Variants of a minibinder against a cupin protein

The starting design is a 67-residue minibinder that meets its target, a cupin type-2 domain-containing protein from Hyphomicrobiales, mainly through its first helix and C-terminal loop.

Target: MYTTQLDHSLMRTEYNVLVWRLLEHLPEGLSPAFGASVVELAPGDAVDPHDHQEHELWLLISGRGEFEVDGQVRDVSETTLCYISPHQTHTIRNISEDSALRFISIWWD

Starting design: SLVTSVELARYAREAVFRGVPRDEVLAVLERYRPQFRTPRSRRNFRRLVRLARRAYAEDDAAFLLPI

This is the structural model for those sequences.
């Protein structure tokens, strides 16, 4: 059994937002065919818009945001599951003035 | 030992951040090319090499991994 506590200071800034790359915090030698992150947006922050060939899902953990894929916009909140198809340009903005937005991302090829 | 494309992308991303010379990173990636034997895996490996070259050209490695 392995457990580790992720401290906020372990987050790196990627795509203009704070990220824990979850697999970087596991024991060496684990090579799953997917990646996973926890992402945090301060009030008013947005993920830099991007696209890639990987399938990706986001599950909102807390907060609320404006989710955008290929110019289509939807408000999303806690326990909203977002699926993003390969090559779709995607982003999310934290629409709160005082609370962080957090989601988990999972992506695979 | 087998290596996944995600592991190689993570290696390349960290190498760009640390300023490893481009040709050294590309040489490391090429050592693993023979492991990618299906049409899909070979295509994914070629994409990884292209993204690593782009990361050096633009001095920006964030896009080597999805968020």
């Amino acid at each position: 059994m392995y457990t580790t506590q992720l401290d906020h200071s372990l987050m790196r800034t990627e795509y203009n937002v704070l990220v824990w790359r979850l697999l970087e915090h596991l024991p060496e030698g684990l090579s799953p065919a997917f990646g996973a992150s926890v992402v945090e947006l301060a009030p008013g922050d947005a993920v830099d818009p991007h696209d890639h060939q990987e399938h990706e899902l986001w599950l909102l953990i807390s907060g609320r945001g404006e989710f955008e894929v290929d110019g289509q916009v939807r408000d999303v909140s806690e326990t909203t599951l977002c699926y993003i198809s390969p090559h779709q340009t995607h982003t999310i903005r934290n629409i709160s003035e005082d609370s962080a937005l957090r989601f988990i991302s999972i992506w695979w090829d | 030992s087998l290596v996944t494309s995600v592991e190689l992308a993570r290696y390349a991303r960290e190498a760009v951040f640390r300023g490893v010379p481009r040709d050294e990173v590309l040489a490391v990636l090429e050592r693993y090319r023979p492991q990618f034997r299906t049409p899909r895996s070979r295509r994914n490996f070629r994409r990884l090499v292209r993204l690593a070259r782009r990361a050096y050209a633009e001095d920006d490695a964030a896009f080597l991994l999805p968020i």

On binder helix 1, V6 rests against target W107 and R13 faces a patch of mixed charges. In the binder's tail, L65, P66 and I67 combine side-chain packing with backbone hydrogen bonds. All structures and binding outcomes here are computed, not measured.

1. Does I67Y make the binder–target association less stable? Yes, it is predicted to be less stable, so the parent sequence stands. The terminal isoleucine nestles among target Y15, V19, V39, V47, H50 and W58, while the mutant cannot be placed reliably. Tyrosine may be too bulky for this largely nonpolar pocket.

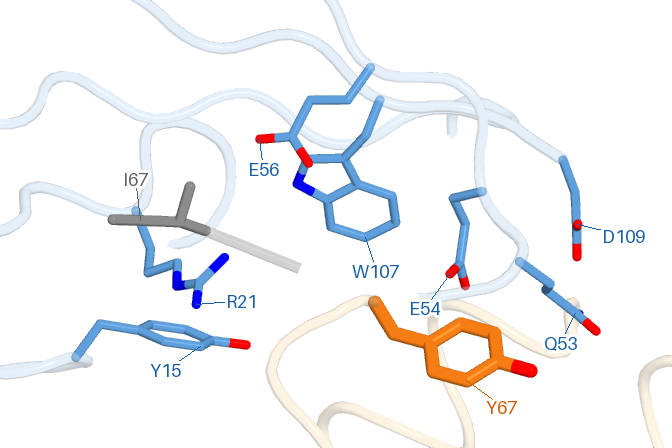
I67Y overlaid on the parent pose (old side chain gray, new orange), with target residues including Y15, R21 and W107 in blue. Only one of the repeated predictions is pictured each time, with dashes for its possible hydrogen bonds; the text follows the consensus of the predictions, so the two can differ.

2. If we make R10V, do we lose affinity? No, predicted affinity holds about level, and the parent sequence stays. On helix 1, R10 only grazes target L23 and valine finds no lasting partner, so little seems to be lost.

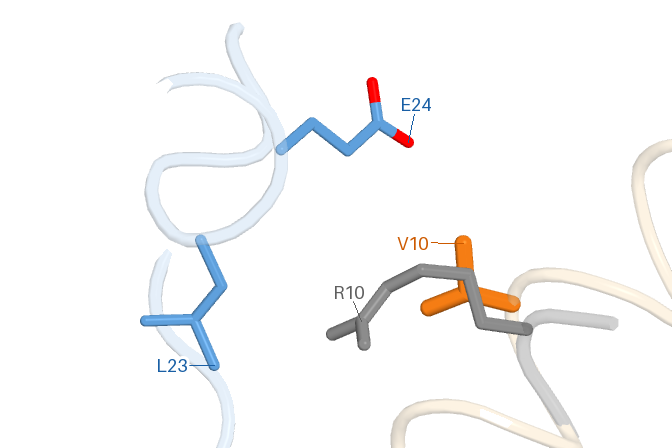
R10V beside target L23 and E24.

3. Would you keep the N44E mutant or drop it? Drop it; modelled binding suffers. N44, on helix 3, hydrogen-bonds to target Q53, and with glutamate the binder's placement becomes uncertain. A negative charge near target D109 may be unwelcome.

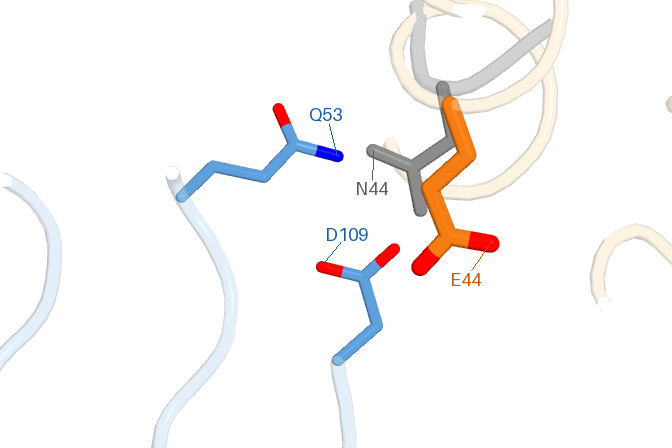
N44E overlaid on the parent pose, near target Q53 and D109.

4. Does A62I destabilize the association? Yes, computed stability falls, so alanine remains. This loop residue brushes target Y15, and the mutant has no dependable binding geometry. There may be too little room for a branched side chain.

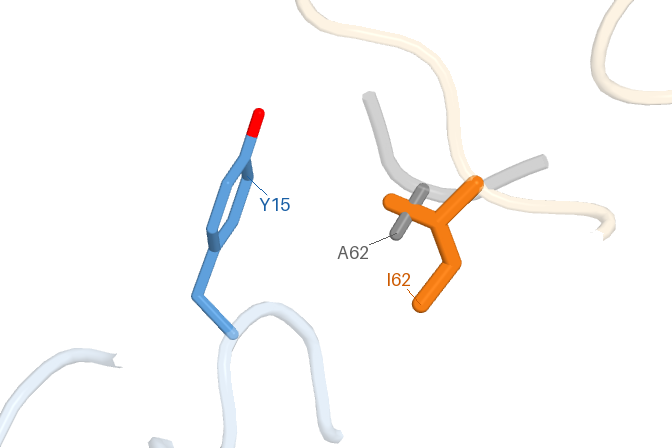
A62I overlaid on the parent pose, beside target Y15.

5. If we make R13P, does it cost affinity? Yes, predicted affinity falls, and the change is dropped. R13 forms salt bridges with target E14 and E24, whereas the mutant's contacts are unresolved. Proline removes the charge and probably distorts helix 1.

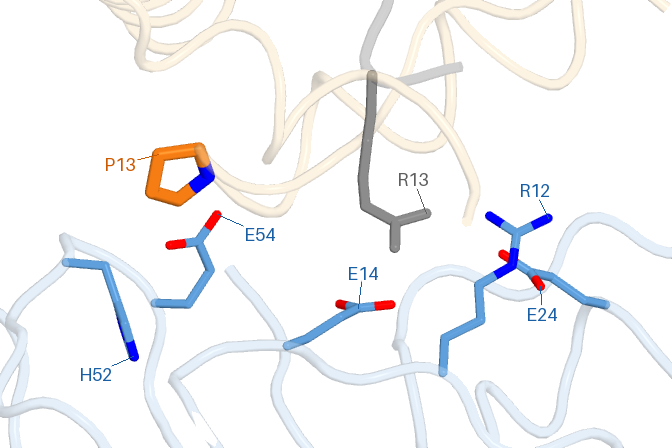
R13P overlaid on the parent pose, near target R12, E14 and E24.

6. Would you keep R13K or drop it? Either way; modelled binding hardly shifts, and the parent sequence retains arginine. Lysine preserves the bridges to target E14 and E24 and likewise lies near target R12 and R21, suggesting that either positive side chain serves.

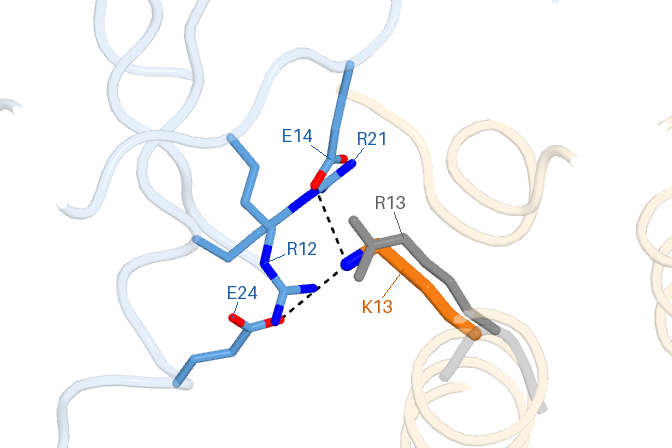
R13K among target R12, E14, R21 and E24.

7. Does L65E make the association less stable? No, it is predicted to become far more stable, and this mutant becomes the parent sequence. The tail residue keeps its backbone hydrogen bond to target Y15 and its contact with target W107, but stops leaning on target R21. Glutamate plausibly suits that positive neighbor better, although no salt bridge appears in this model. Elsewhere, binder V6 gains contacts with target F34, W108 and D109, and binder E14 is no longer close to the like-charged target E24. Hydrogen bonds from binder N44 to target Q53 and binder I67 to target R21 are lost.

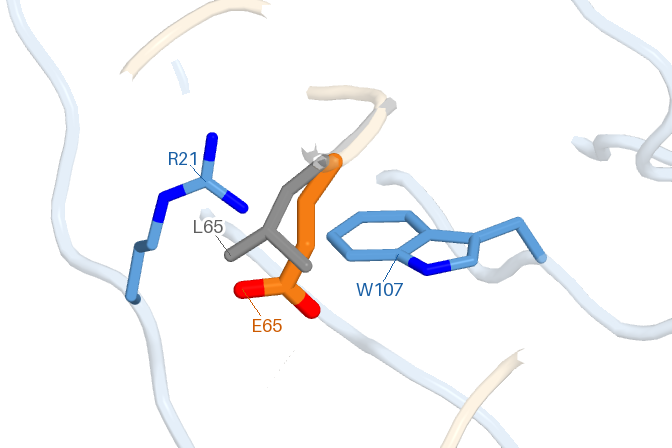
L65E beside target R21 and W107.

8. If we make P66G, do we lose affinity? Yes, computed affinity falls sharply, so proline stays. P66 fits against target H52, E54 and W107 while its backbone bonds to target R21. The mutant cannot be positioned with confidence, perhaps because glycine both removes the ring and loosens the tail.

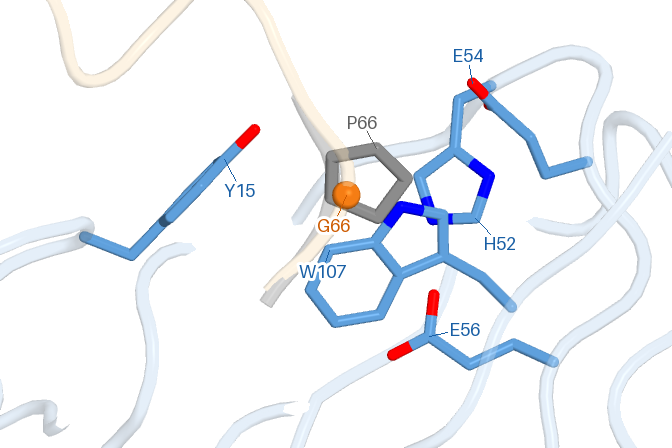
P66G near target H52, E54 and W107.

9. Is V6Y one to keep or drop? Drop it; predicted binding suffers badly. Valine sits among target A33, F34, W107, W108 and D109, and no trustworthy arrangement emerges with tyrosine. The large ring probably overfills this site.

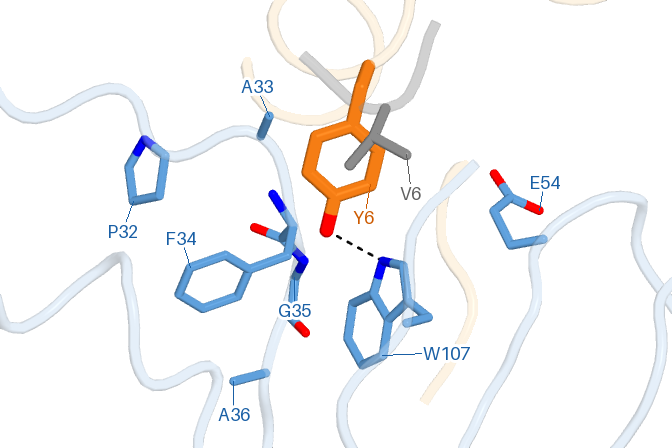
V6Y near target A33, F34 and W107.

10. Does A9R leave the complex less stable? No, modelled stability rises, and the change joins the parent sequence. Alanine has no regular partner, whereas arginine reaches from helix 1 to form a salt bridge with target E54. Binder S5 also bonds to E54 and binder R47 engages target D51, while binder V6, E7 and R10 lose some packing. With so much shifting, the gain need not come from the bridge itself.

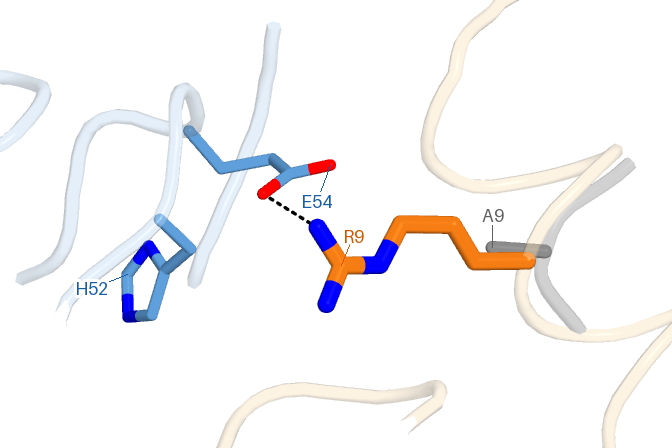
A9R beside target H52 and E54.

11. If we make D59G, does affinity drop? No, it is expected to stay about the same, and the change is not carried forward. Neither residue at this loop position holds a target contact, and small rearrangements elsewhere seem to matter little.

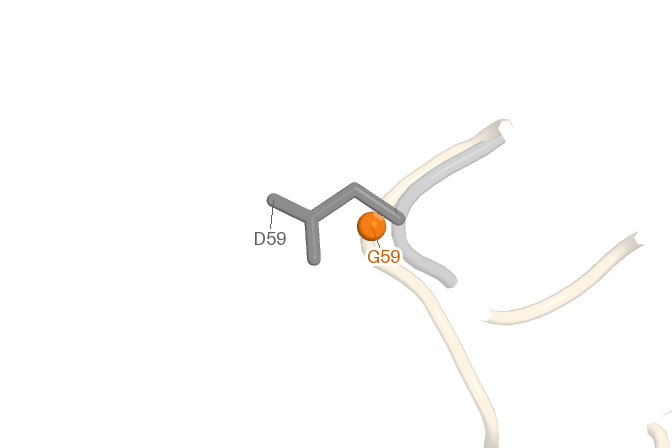
D59G, with no target residue close enough to draw.

12. Would you keep the T4S mutant or drop it? Either way; predicted binding is about level, so the parent sequence stands. Both small hydroxyl side chains skim target A33 from the N-terminal loop. Binder S5 loses its bond to target E54 at no evident cost.

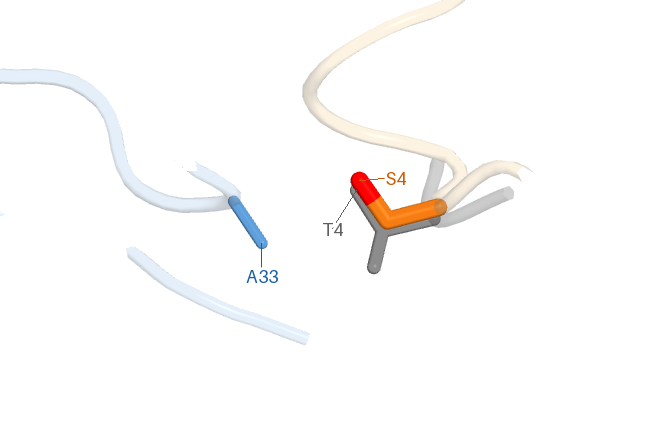
T4S beside target A33.

13. Does T4S+R9E+F63I make the association less stable? No, computed stability improves, and all three changes enter the parent sequence. Binder S4 and I63, like their predecessors, only lightly touch target A33 and Y15, respectively. E9 trades the salt bridge with target E54 for a like-charge pairing, and the bridges from binder R13 to target E14 and binder R47 to target D51 also go. Meanwhile, binder E7 gains a hydrogen bond to target S31, and binder R10 settles against target L23. These contacts do not readily explain the gain, and no single change can take the credit.

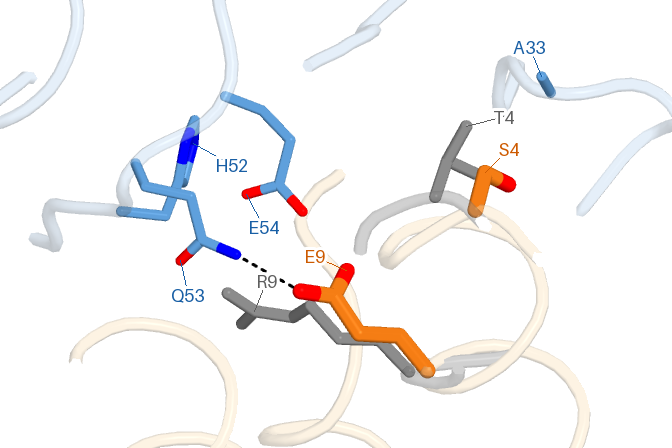
R9E and T4S with target A33, H52, Q53 and E54.

14. If we make V6A+N44Q+I63F, do we lose affinity? Yes, predicted affinity falls steeply, and the mutant is set aside. In the parent sequence, V6 lies against target A33, F34, W107 and W108, N44 meets target Q53, and I63 grazes target Y15. The mutant's placement is unreliable. Lost valine packing is a plausible cause, but the changes cannot be separated.

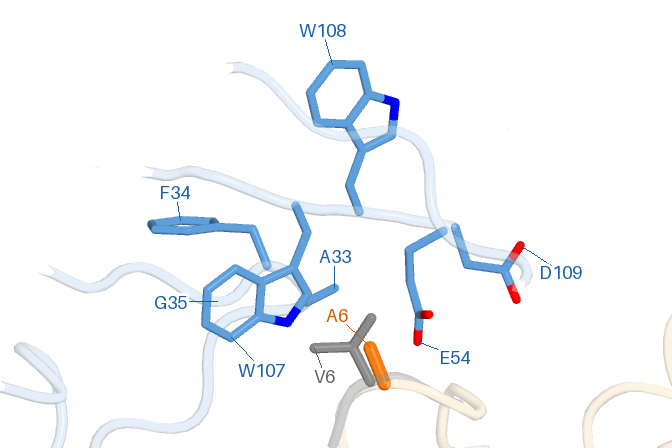
V6A overlaid on the parent pose, near target F34, W107 and W108.

15. Would you keep V6S+R10A+N44A or drop it? Drop it; modelled binding is far weaker, with no clear docking geometry. Serine puts a polar group in valine's nonpolar site. The alanines remove side chains that touch target L23 and Q53, including the R10 group now bonded to the backbone of target P32 and F34. Any of these losses could contribute.

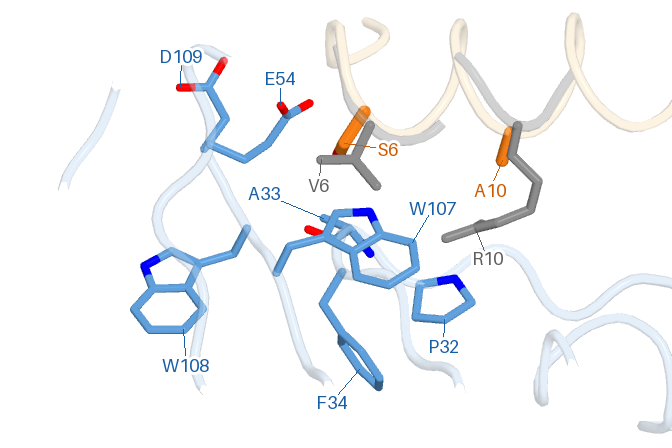
V6S and R10A overlaid on the parent pose, near target P32, F34 and W107.

16. Does E9Q destabilize the association? Yes, it is predicted to be far less stable, so glutamate stays. Glutamine should relieve repulsion from target E54, yet the mutant cannot be docked convincingly. The contacts leave this unexplained.

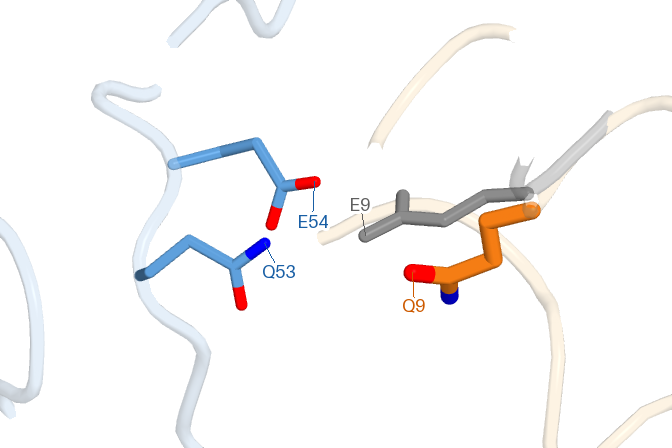
E9Q overlaid on the parent pose, beside target Q53 and E54.

The best design is mutant 13, which differs from the start by T4S+A9E+F63I+L65E and is predicted to bind far better.

Its sequence: SLVSSVELERYAREAVFRGVPRDEVLAVLERYRPQFRTPRSRRNFRRLVRLARRAYAEDDAAILEPI

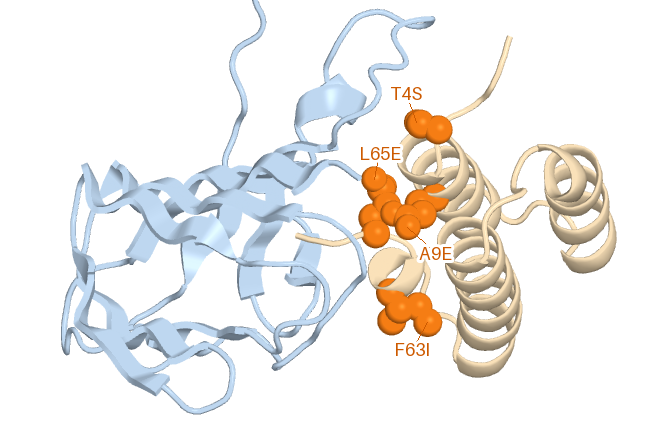
The final complex, with the target pale blue, the binder pale orange and side chains that differ from the start as orange spheres.

The predictions favor a binder anchored by its tail and first helix. In the tail, they favor glutamate at 65, which in the final model forms a salt bridge with target R21, proline at 66 against target H52 and W107, and isoleucine at 67 against target Y15, V19 and V39. On helix 1, they favor a compact valine at 6 and a positive side chain at 13, near target E24. Position 9 follows no simple charge rule: arginine beats alanine in one background, and glutamate far outperforms glutamine in another. On helix 3, asparagine is preferred to glutamate at 44.

Binder positions 4 and 59 tolerate the changes tried. The predictions argue against tyrosine at 6 or 67, isoleucine at 62, proline at 13 and glycine at 66.